Nanobody variants against a TfoX C-terminal domain-containing protein

The starting design is a 125-residue nanobody that sits against its target, a TfoX C-terminal domain-containing protein from Pseudomonadota, using its CDR loops and part of its framework.

Target sequence: MTASPPEDPPLRALPNLGPASERMLHAAGICTPAALRALGAVPAFVAVRQVGQQPSLNLLWALEGALSGRDWKAVALHERTALLMQLEDLSTRNFPWVYK

Starting design: EVQLLESGGGEVQPGGSLRLSCAASGFTPDASVESWYRQAPGKQREWVSTISEDGSTSYAESVKGRFTISRDNAKNTLYLQMSSLRAEDTAVYYCAKPSLRIIPSTGRKVLIFYWGQGTLVTVKP

A model of the two together, with the target as the first chain:
């Protein structure tokens, strides 16, 4: 084998994710599965909203599913309340340096 | 102290070229993602291009094939080479650099964006 394999697959190759999700993540500065894993689904969703991409909650379920190995519909059914509480907590925090 | 300083904006004829620069200071020399955005008068800020830690690039459809993002890590400088410029490219261009922060009270991670003040690009009609 004379060529190195890619280090990470593209974000669009992760379960639940596709090209549209990848573009939103790229716009938010999240470019690899490793970066997404390091950040977590809720902070990634917040970052996507923060840069003006207007995602639906389906993206949040898709991100959590991609990271936990679960279908996004199962996430939406079983993890909704926990994820929405995390989203609310992170979204209500005031980070005045964020937009300087 | 983190600072981003854009330069290279100006007036140009349609079909012309410009190269924008964004000098960063106060950032850790870690590999990081860097992006360009633009905002035309009366419009929302629009993503233009991103370069990832490994040098992979992505572009908005409206600029693919005309704009090239690049980075010189030794100079801590981000570039946007713009060519085949059109009137609709007229905007203030911003560089942006995300920074990972940990919220002390909860241990949760957040991605915080630092923005420059912008450089104006005007493509004459």
């Amino acid at each position: 084998m004379t060529a190195s394999p890619p280090e990470d697959p593209p974000l669009r190759a992760l379960p639940n994710l596709g090209p549209a999700s990848e573009r939103m993540l790229h716009a938010a500065g999240i470019c690899t599965p490793a970066a997404l894993r390091a950040l977590g689904a809720v902070p990634a969703f917040v970052a996507v909203r923060q840069v003006g991409q207007q995602p639906s909650l389906n993206l949040l379920w898709a991100l959590e599913g991609a990271l936990s190995g679960r279908d996004w519909k199962a996430v939406a059914l079983h993890e909704r309340t926990a994820l929405l509480m995390q989203l609310e907590d992170l979204s209500t925090r005031n980070f005045p340096w964020v937009y300087k | 102290e983190v600072q981003l300083l854009e330069s290279g904006g100006g007036e140009v004829q349609p079909g012309g070229s410009l190269r924008l620069s964004c000098a960063a200071s106060g950032f850790t020399p870690d590999a990081s993602v860097e992006s360009w955005y633009r905002q035309a008068p009366g419009k929302q800020r629009e993503w233009v291009s991103t370069i990832s830690e490994d040098g992979s690039t992505s572009y908005a459809e409206s600029v693919k094939g005309r704009f090239t993002i690049s980075r010189d890590n030794a100079k801590n400088t981000l570039y946007l080479q713009m060519s085949s410029l059109r009137a609709e490219d007229t905007a203030v261009y911003y560089c942006a650099k995300p920074s990972l922060r940990i919220i002390p009270s909860t241990g949760r991670k957040v991605l915080i964006f630092y923005w420059g003040q912008g450089t104006l690009v005007t493509v004459k009609p």

Numbering runs sequentially along each chain, without an antibody scheme. The binder's Val33 (CDR1), Tyr37 and Trp47 (framework), and Thr50, Ser52 and Ser58 (CDR2) meet the target stretch from His26 to Cys31. CDR3 covers a nonpolar patch around target Leu39 and reaches target Asp89 and Phe95 to Val98. All structures and binding effects here are computed predictions, and none has been measured. Each mutant is made from and compared with the parent, the best design so far.

Binding with L111F is predicted to worsen sharply. In CDR3, Leu111 nestles among target Ile30, Leu39 and Ala47, whereas the mutant has no reliable pose. The rigid ring is probably too bulky for this patch.

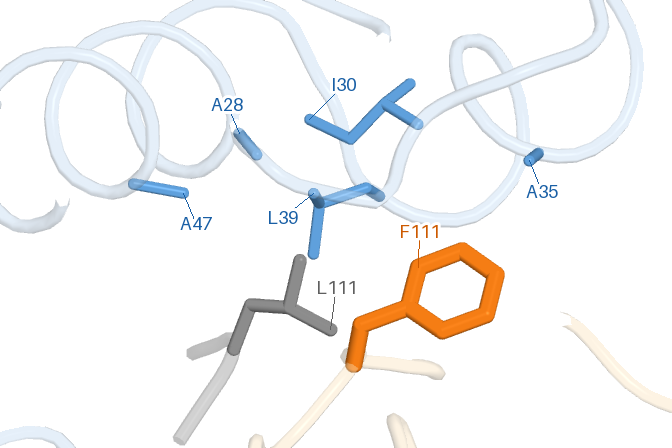
L111F beside target Ile30, Leu39 and Ala47, with the old side chain gray, the new one orange and target residues blue. These views use one predicted model apiece and draw its polar contacts as dashes; the discussion ignores those that don't recur across predictions.

In this model, I112V appears to leave the binder no better or worse at binding. Ile112 in CDR3 lies against target Trp97 and Val98, while the shorter valine only grazes target Pro96. That packing seems dispensable, though the parent keeps isoleucine.

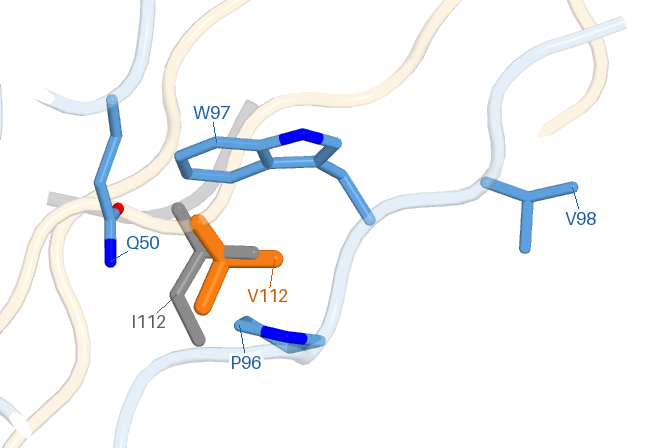
I112V beside target Pro96, Trp97 and Val98.

The predicted effect of T50A on binding is strongly detrimental. Thr50 hydrogen-bonds to the backbone of target His26. Alanine has no hydroxyl to make that bond, which may be why the mutant cannot be placed with confidence.

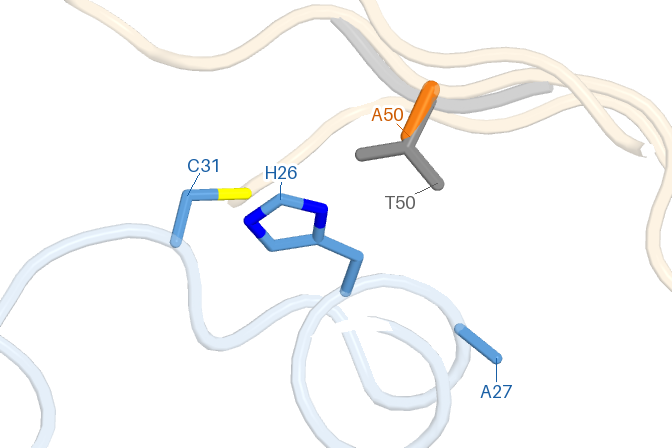
T50A, overlaid on the parent's pose, near target His26 and Ala27.

Carrying K109R and V110T, the binder is expected to be much weaker than the parent. In CDR3, Lys109 bonds to the backbone of target Ala38 and leans on target Leu39, while Val110 touches target Phe95. No dependable pose emerges, and either the broader arginine tip or the polar threonine could be responsible.

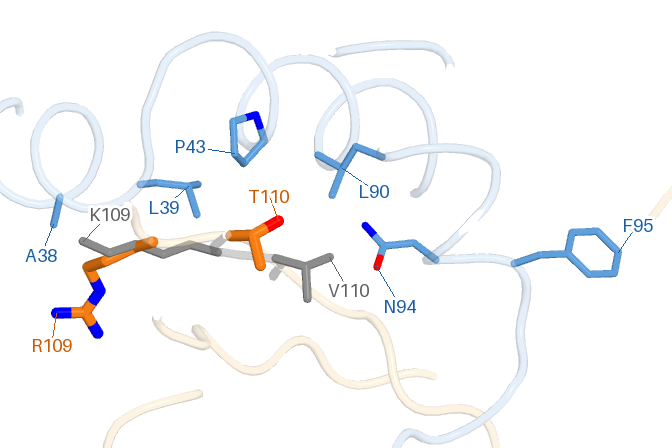
K109R and V110T beside target Ala38, Leu39 and Phe95.

Modelled binding with S58G and V110T falls steeply. Glycine removes the hydroxyl with which Ser58 bonds to target His26, and threonine puts a polar group where Val110 meets target Phe95. The pose is uncertain, and neither change is tested alone.

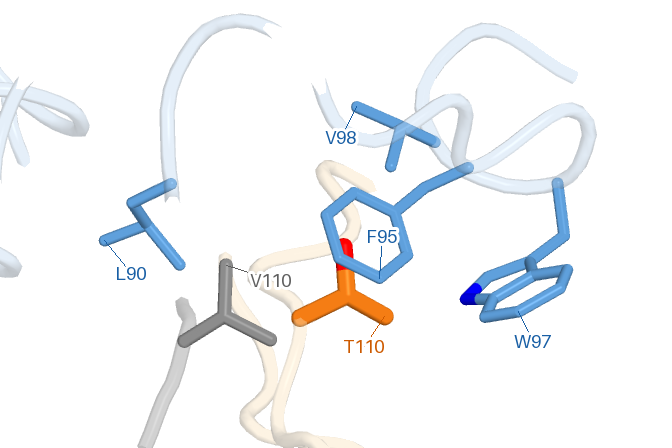
V110T, overlaid on the parent's pose, near target Leu90 and Phe95.

In this model, F113Y appears to leave the binder better at binding. This CDR3 ring still rests on target Ala28 and Val51, and now also hydrogen-bonds to the backbone of Ala28. Adding a hydroxyl while preserving the packing likely explains the gain. This mutant becomes the parent.

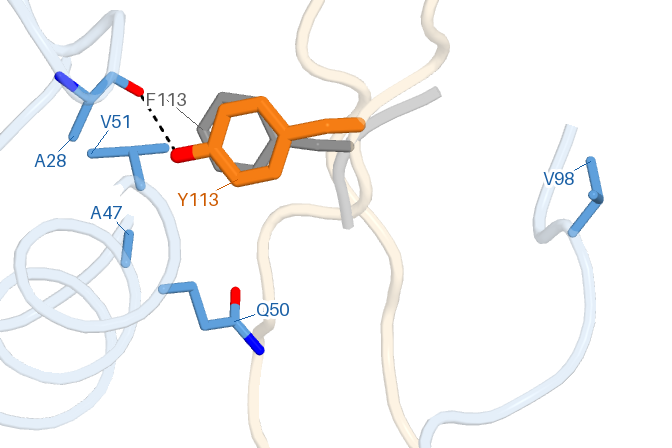
F113Y beside target Ala28, Val51 and Val98.

The computed effect of L100V with Y113L is severely detrimental. Leu100 in CDR3 only brushes target Leu39, whereas replacing Tyr113 removes both the ring and the hydroxyl that engage target Ala28. That makes Y113L the likelier cause, although there is no trustworthy pose to check.

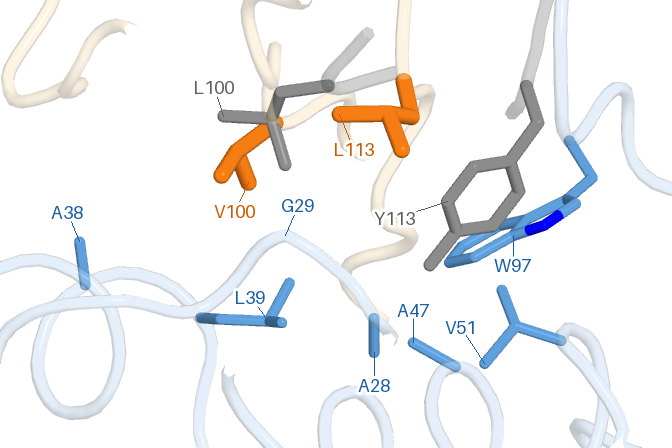
L100V and Y113L beside target Ala28, Leu39 and Val51.

Carrying P29F and V33S, the binder is predicted to be stronger than the parent. Ser33 keeps valine's contact with target Gly29 and adds a hydrogen bond to its backbone, though binder Tyr37 slips off target Val51. Binder position 29, also in CDR1, has no stable contact before or after. The new bond is a plausible cause, but the changes are not separated, and both pass into the new parent.

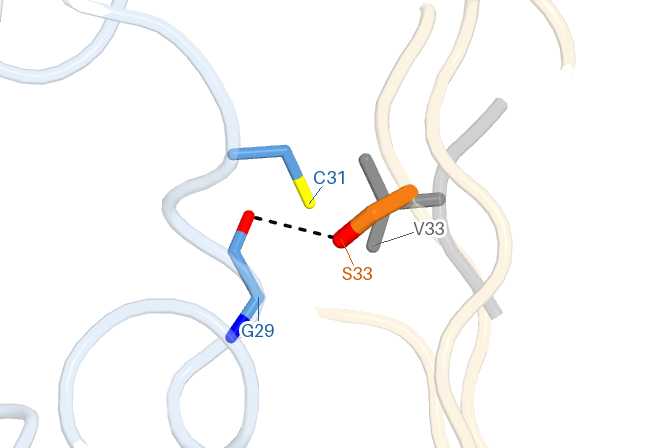
V33S beside target Gly29 and Cys31.

Binding with S33G and L111V is predicted to deteriorate greatly. Glycine gives up the side-chain bond to target Gly29, and valine may be too short to fill the space among target Ile30, Leu39 and Ala47. The mutant settles into no convincing pose.

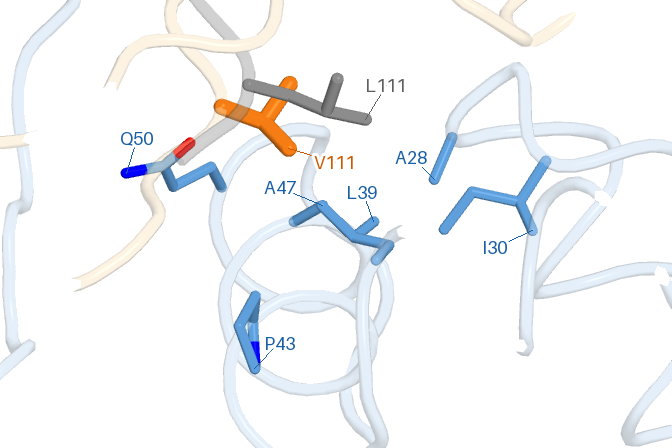
L111V beside target Ile30, Leu39 and Ala47.

In this model, T106D with K109W appears to leave the binder far worse at binding. Thr106 in CDR3 only skims target Arg93, while Lys109 engages target Ala38 and Leu39. Tryptophan may be unable to copy lysine's flexible reach, but with the pose unresolved, the added negative charge is also suspect.

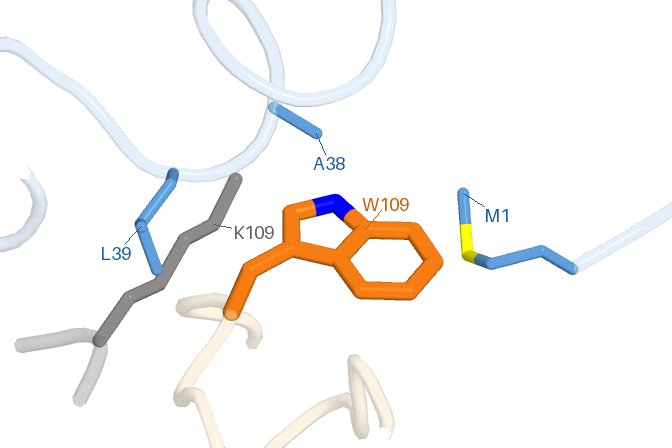
K109W beside target Ala38 and Leu39.

The predicted effect of V110I with Y113L is highly unfavorable. Ile110 adds target Leu90 to its contact with target Phe95, and binder Leu100 and Lys109 gain packing around target Ala38. Leu113, however, leaves target Ala28, Ala47, Gln50 and Val51 for target Trp97 and a backbone bond with Val98, and binder Ser33 loses its packing against target Gly29. The new contacts apparently cannot replace those of the tyrosine.

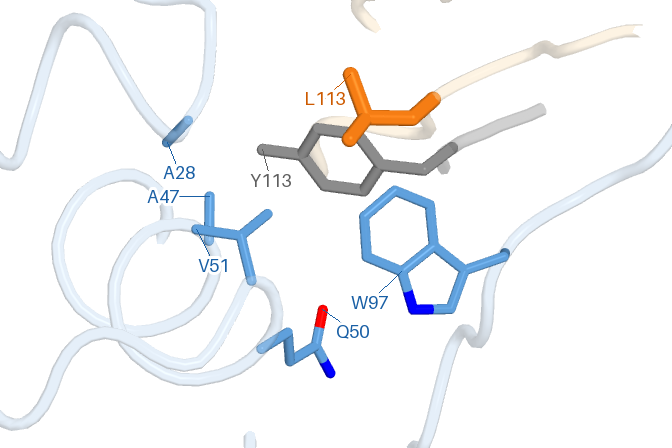
Y113L beside target Ala28, Val51 and Trp97.

Carrying T50I and R108K, the binder is expected to be far weaker than the parent. Isoleucine, like alanine, cannot make threonine's bond to target His26. Lysine keeps the charge of Arg108 in CDR3 but may reach its salt-bridge partner, target Asp89, less well. No firm pose distinguishes these explanations.

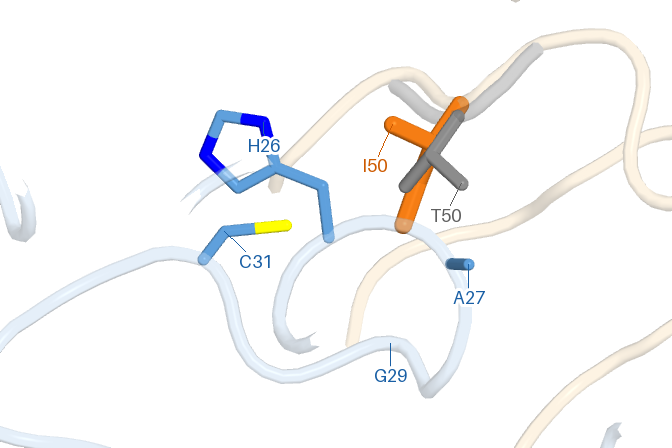
T50I beside target His26, Ala27 and Cys31.

Computed binding with S33L and I103Y worsens markedly. Leucine lacks the hydroxyl that Ser33 offers target Gly29, and tyrosine adds bulk where Ile103 in CDR3 meets target Arg93 and Phe95. Crowding at either site could account for the lack of a reliable pose.

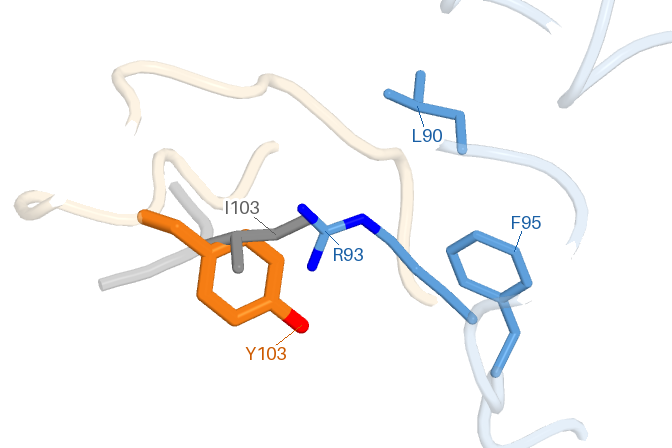
I103Y beside target Leu90, Arg93 and Phe95.

In this model, S58N appears to leave the binder much worse at binding. Asparagine touches and hydrogen-bonds to target His26, as serine does, so the contacts do not explain the loss.

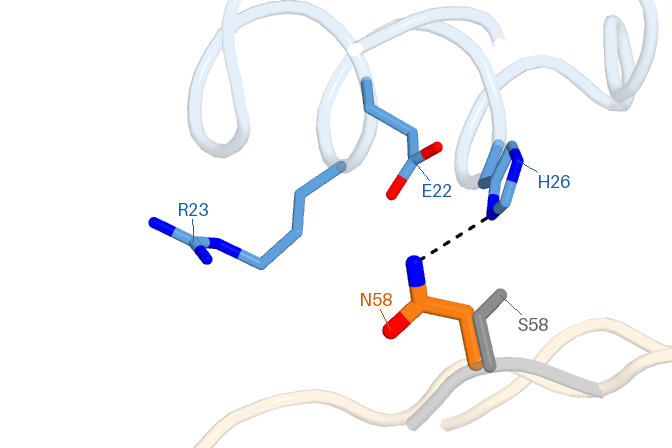
S58N beside target Glu22, Arg23 and His26.

The modelled effect of V110S with I112M is strongly detrimental. In the parent, both positions press against target Phe95. Ser110 and Met112 merely graze target Leu39 and Pro96, respectively, and binder Tyr113 loses target Gln50. Weakened nonpolar packing is the likely cost.

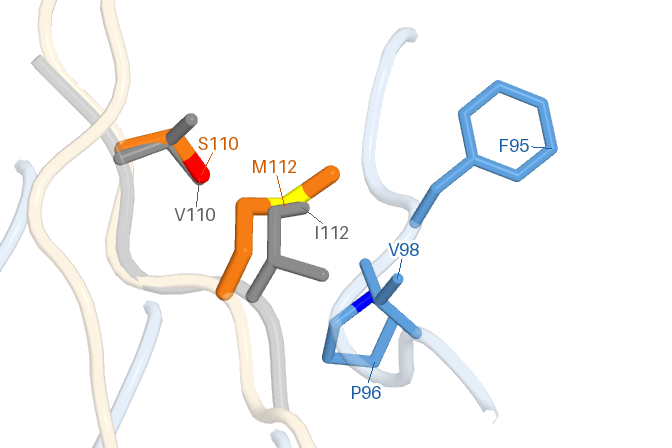
V110S and I112M beside target Phe95, Pro96 and Val98.

Carrying S35D and Y114K, the binder is predicted to be much weaker than the parent. Ser35 in CDR1 lies at the edge of target His26 and Ala27, and Tyr114 in CDR3 rests on target Val98. Both changes introduce charges that may be costly to bury, and the mutant's placement is uncertain.

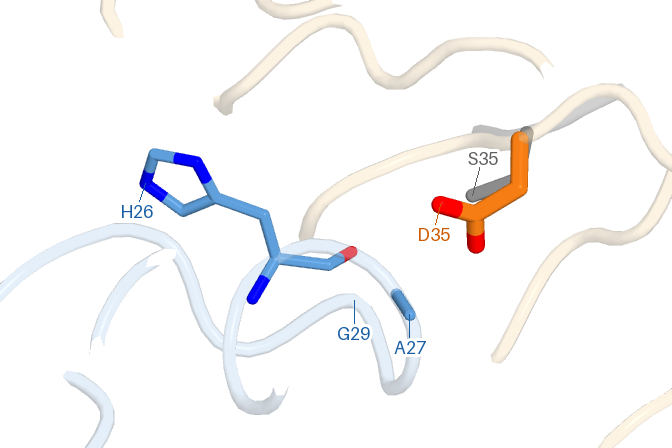
S35D, overlaid on the parent's pose, near target His26, Ala27 and Gly29.

Binding with E34M and R108H is predicted to improve. His108 replaces the salt bridge to target Asp89 with a hydrogen bond and lies against target Leu90. Position 34 in CDR1 has no lasting contact in either form. Elsewhere, binder Ser33 shifts its packing from target Gly29 to Cys31, Tyr37 regains target Val51, Trp47 gains target Arg23, and Tyr113 loses target Gln50. Either change could be responsible, and this mutant becomes the parent.

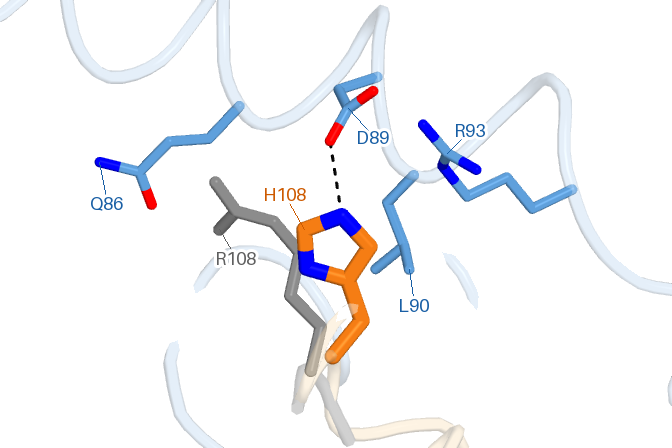
R108H beside target Asp89, Leu90 and Arg93.

In this model, S52A with H108R appears to leave binding about where it was. Ala52 touches target Cys31 as serine does. Arg108 restores the salt bridge while keeping target Leu90, and binder Tyr114 picks up target Lys100. This hints that histidine is not essential to the preceding gain and that Met34 may help indirectly. The parent stays.

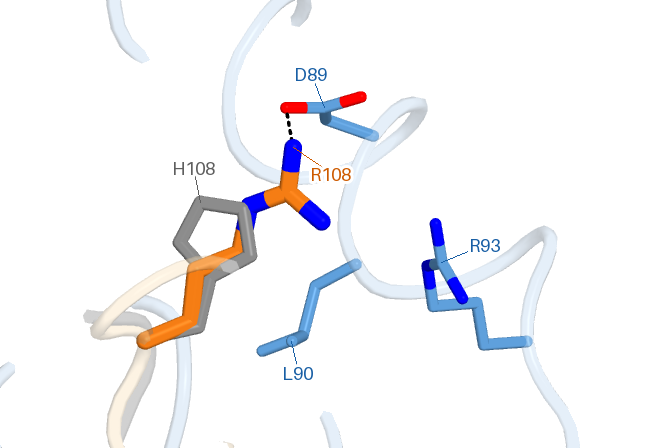
H108R beside target Asp89, Leu90 and Arg93.

The best design overall carries P29F, V33S, E34M, R108H and F113Y. It is predicted to bind far better than the start, with a confidently modelled interface.

Final design: EVQLLESGGGEVQPGGSLRLSCAASGFTFDASSMSWYRQAPGKQREWVSTISEDGSTSYAESVKGRFTISRDNAKNTLYLQMSSLRAEDTAVYYCAKPSLRIIPSTGHKVLIYYWGQGTLVTVKP

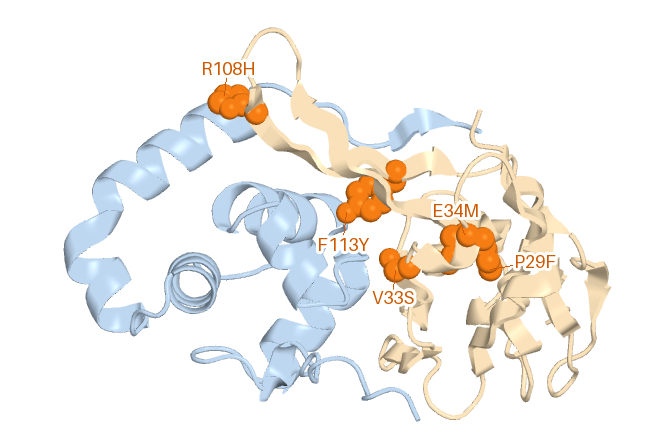
The final complex, with the target pale blue, the binder pale orange and side chains that differ from the start as orange spheres.

The predictions favor a binder that offers hydroxyls to the target backbone from His26 to Gly29. Binder Thr50 bonds to target His26, Tyr37 to target Ala27, Tyr113 to target Ala28, and Ser33 to target Gly29. Single changes support this most directly at positions 50 and 113. Serine is also preferred to asparagine at binder position 58.

In CDR3, they favor leucine at 111 for the patch around target Leu39, along with Lys109, a nonpolar residue such as valine at 110, and Tyr114 against target Val98, although the evidence for the latter three comes from paired changes. There appears to be room for valine at 112, histidine or arginine at 108, and alanine at 52 in CDR2. The predictions argue against a bulky ring at 111, leucine at 113, polar residues at 110, new charges at 35 and 114 together, and removing the hydroxyls that meet the target backbone.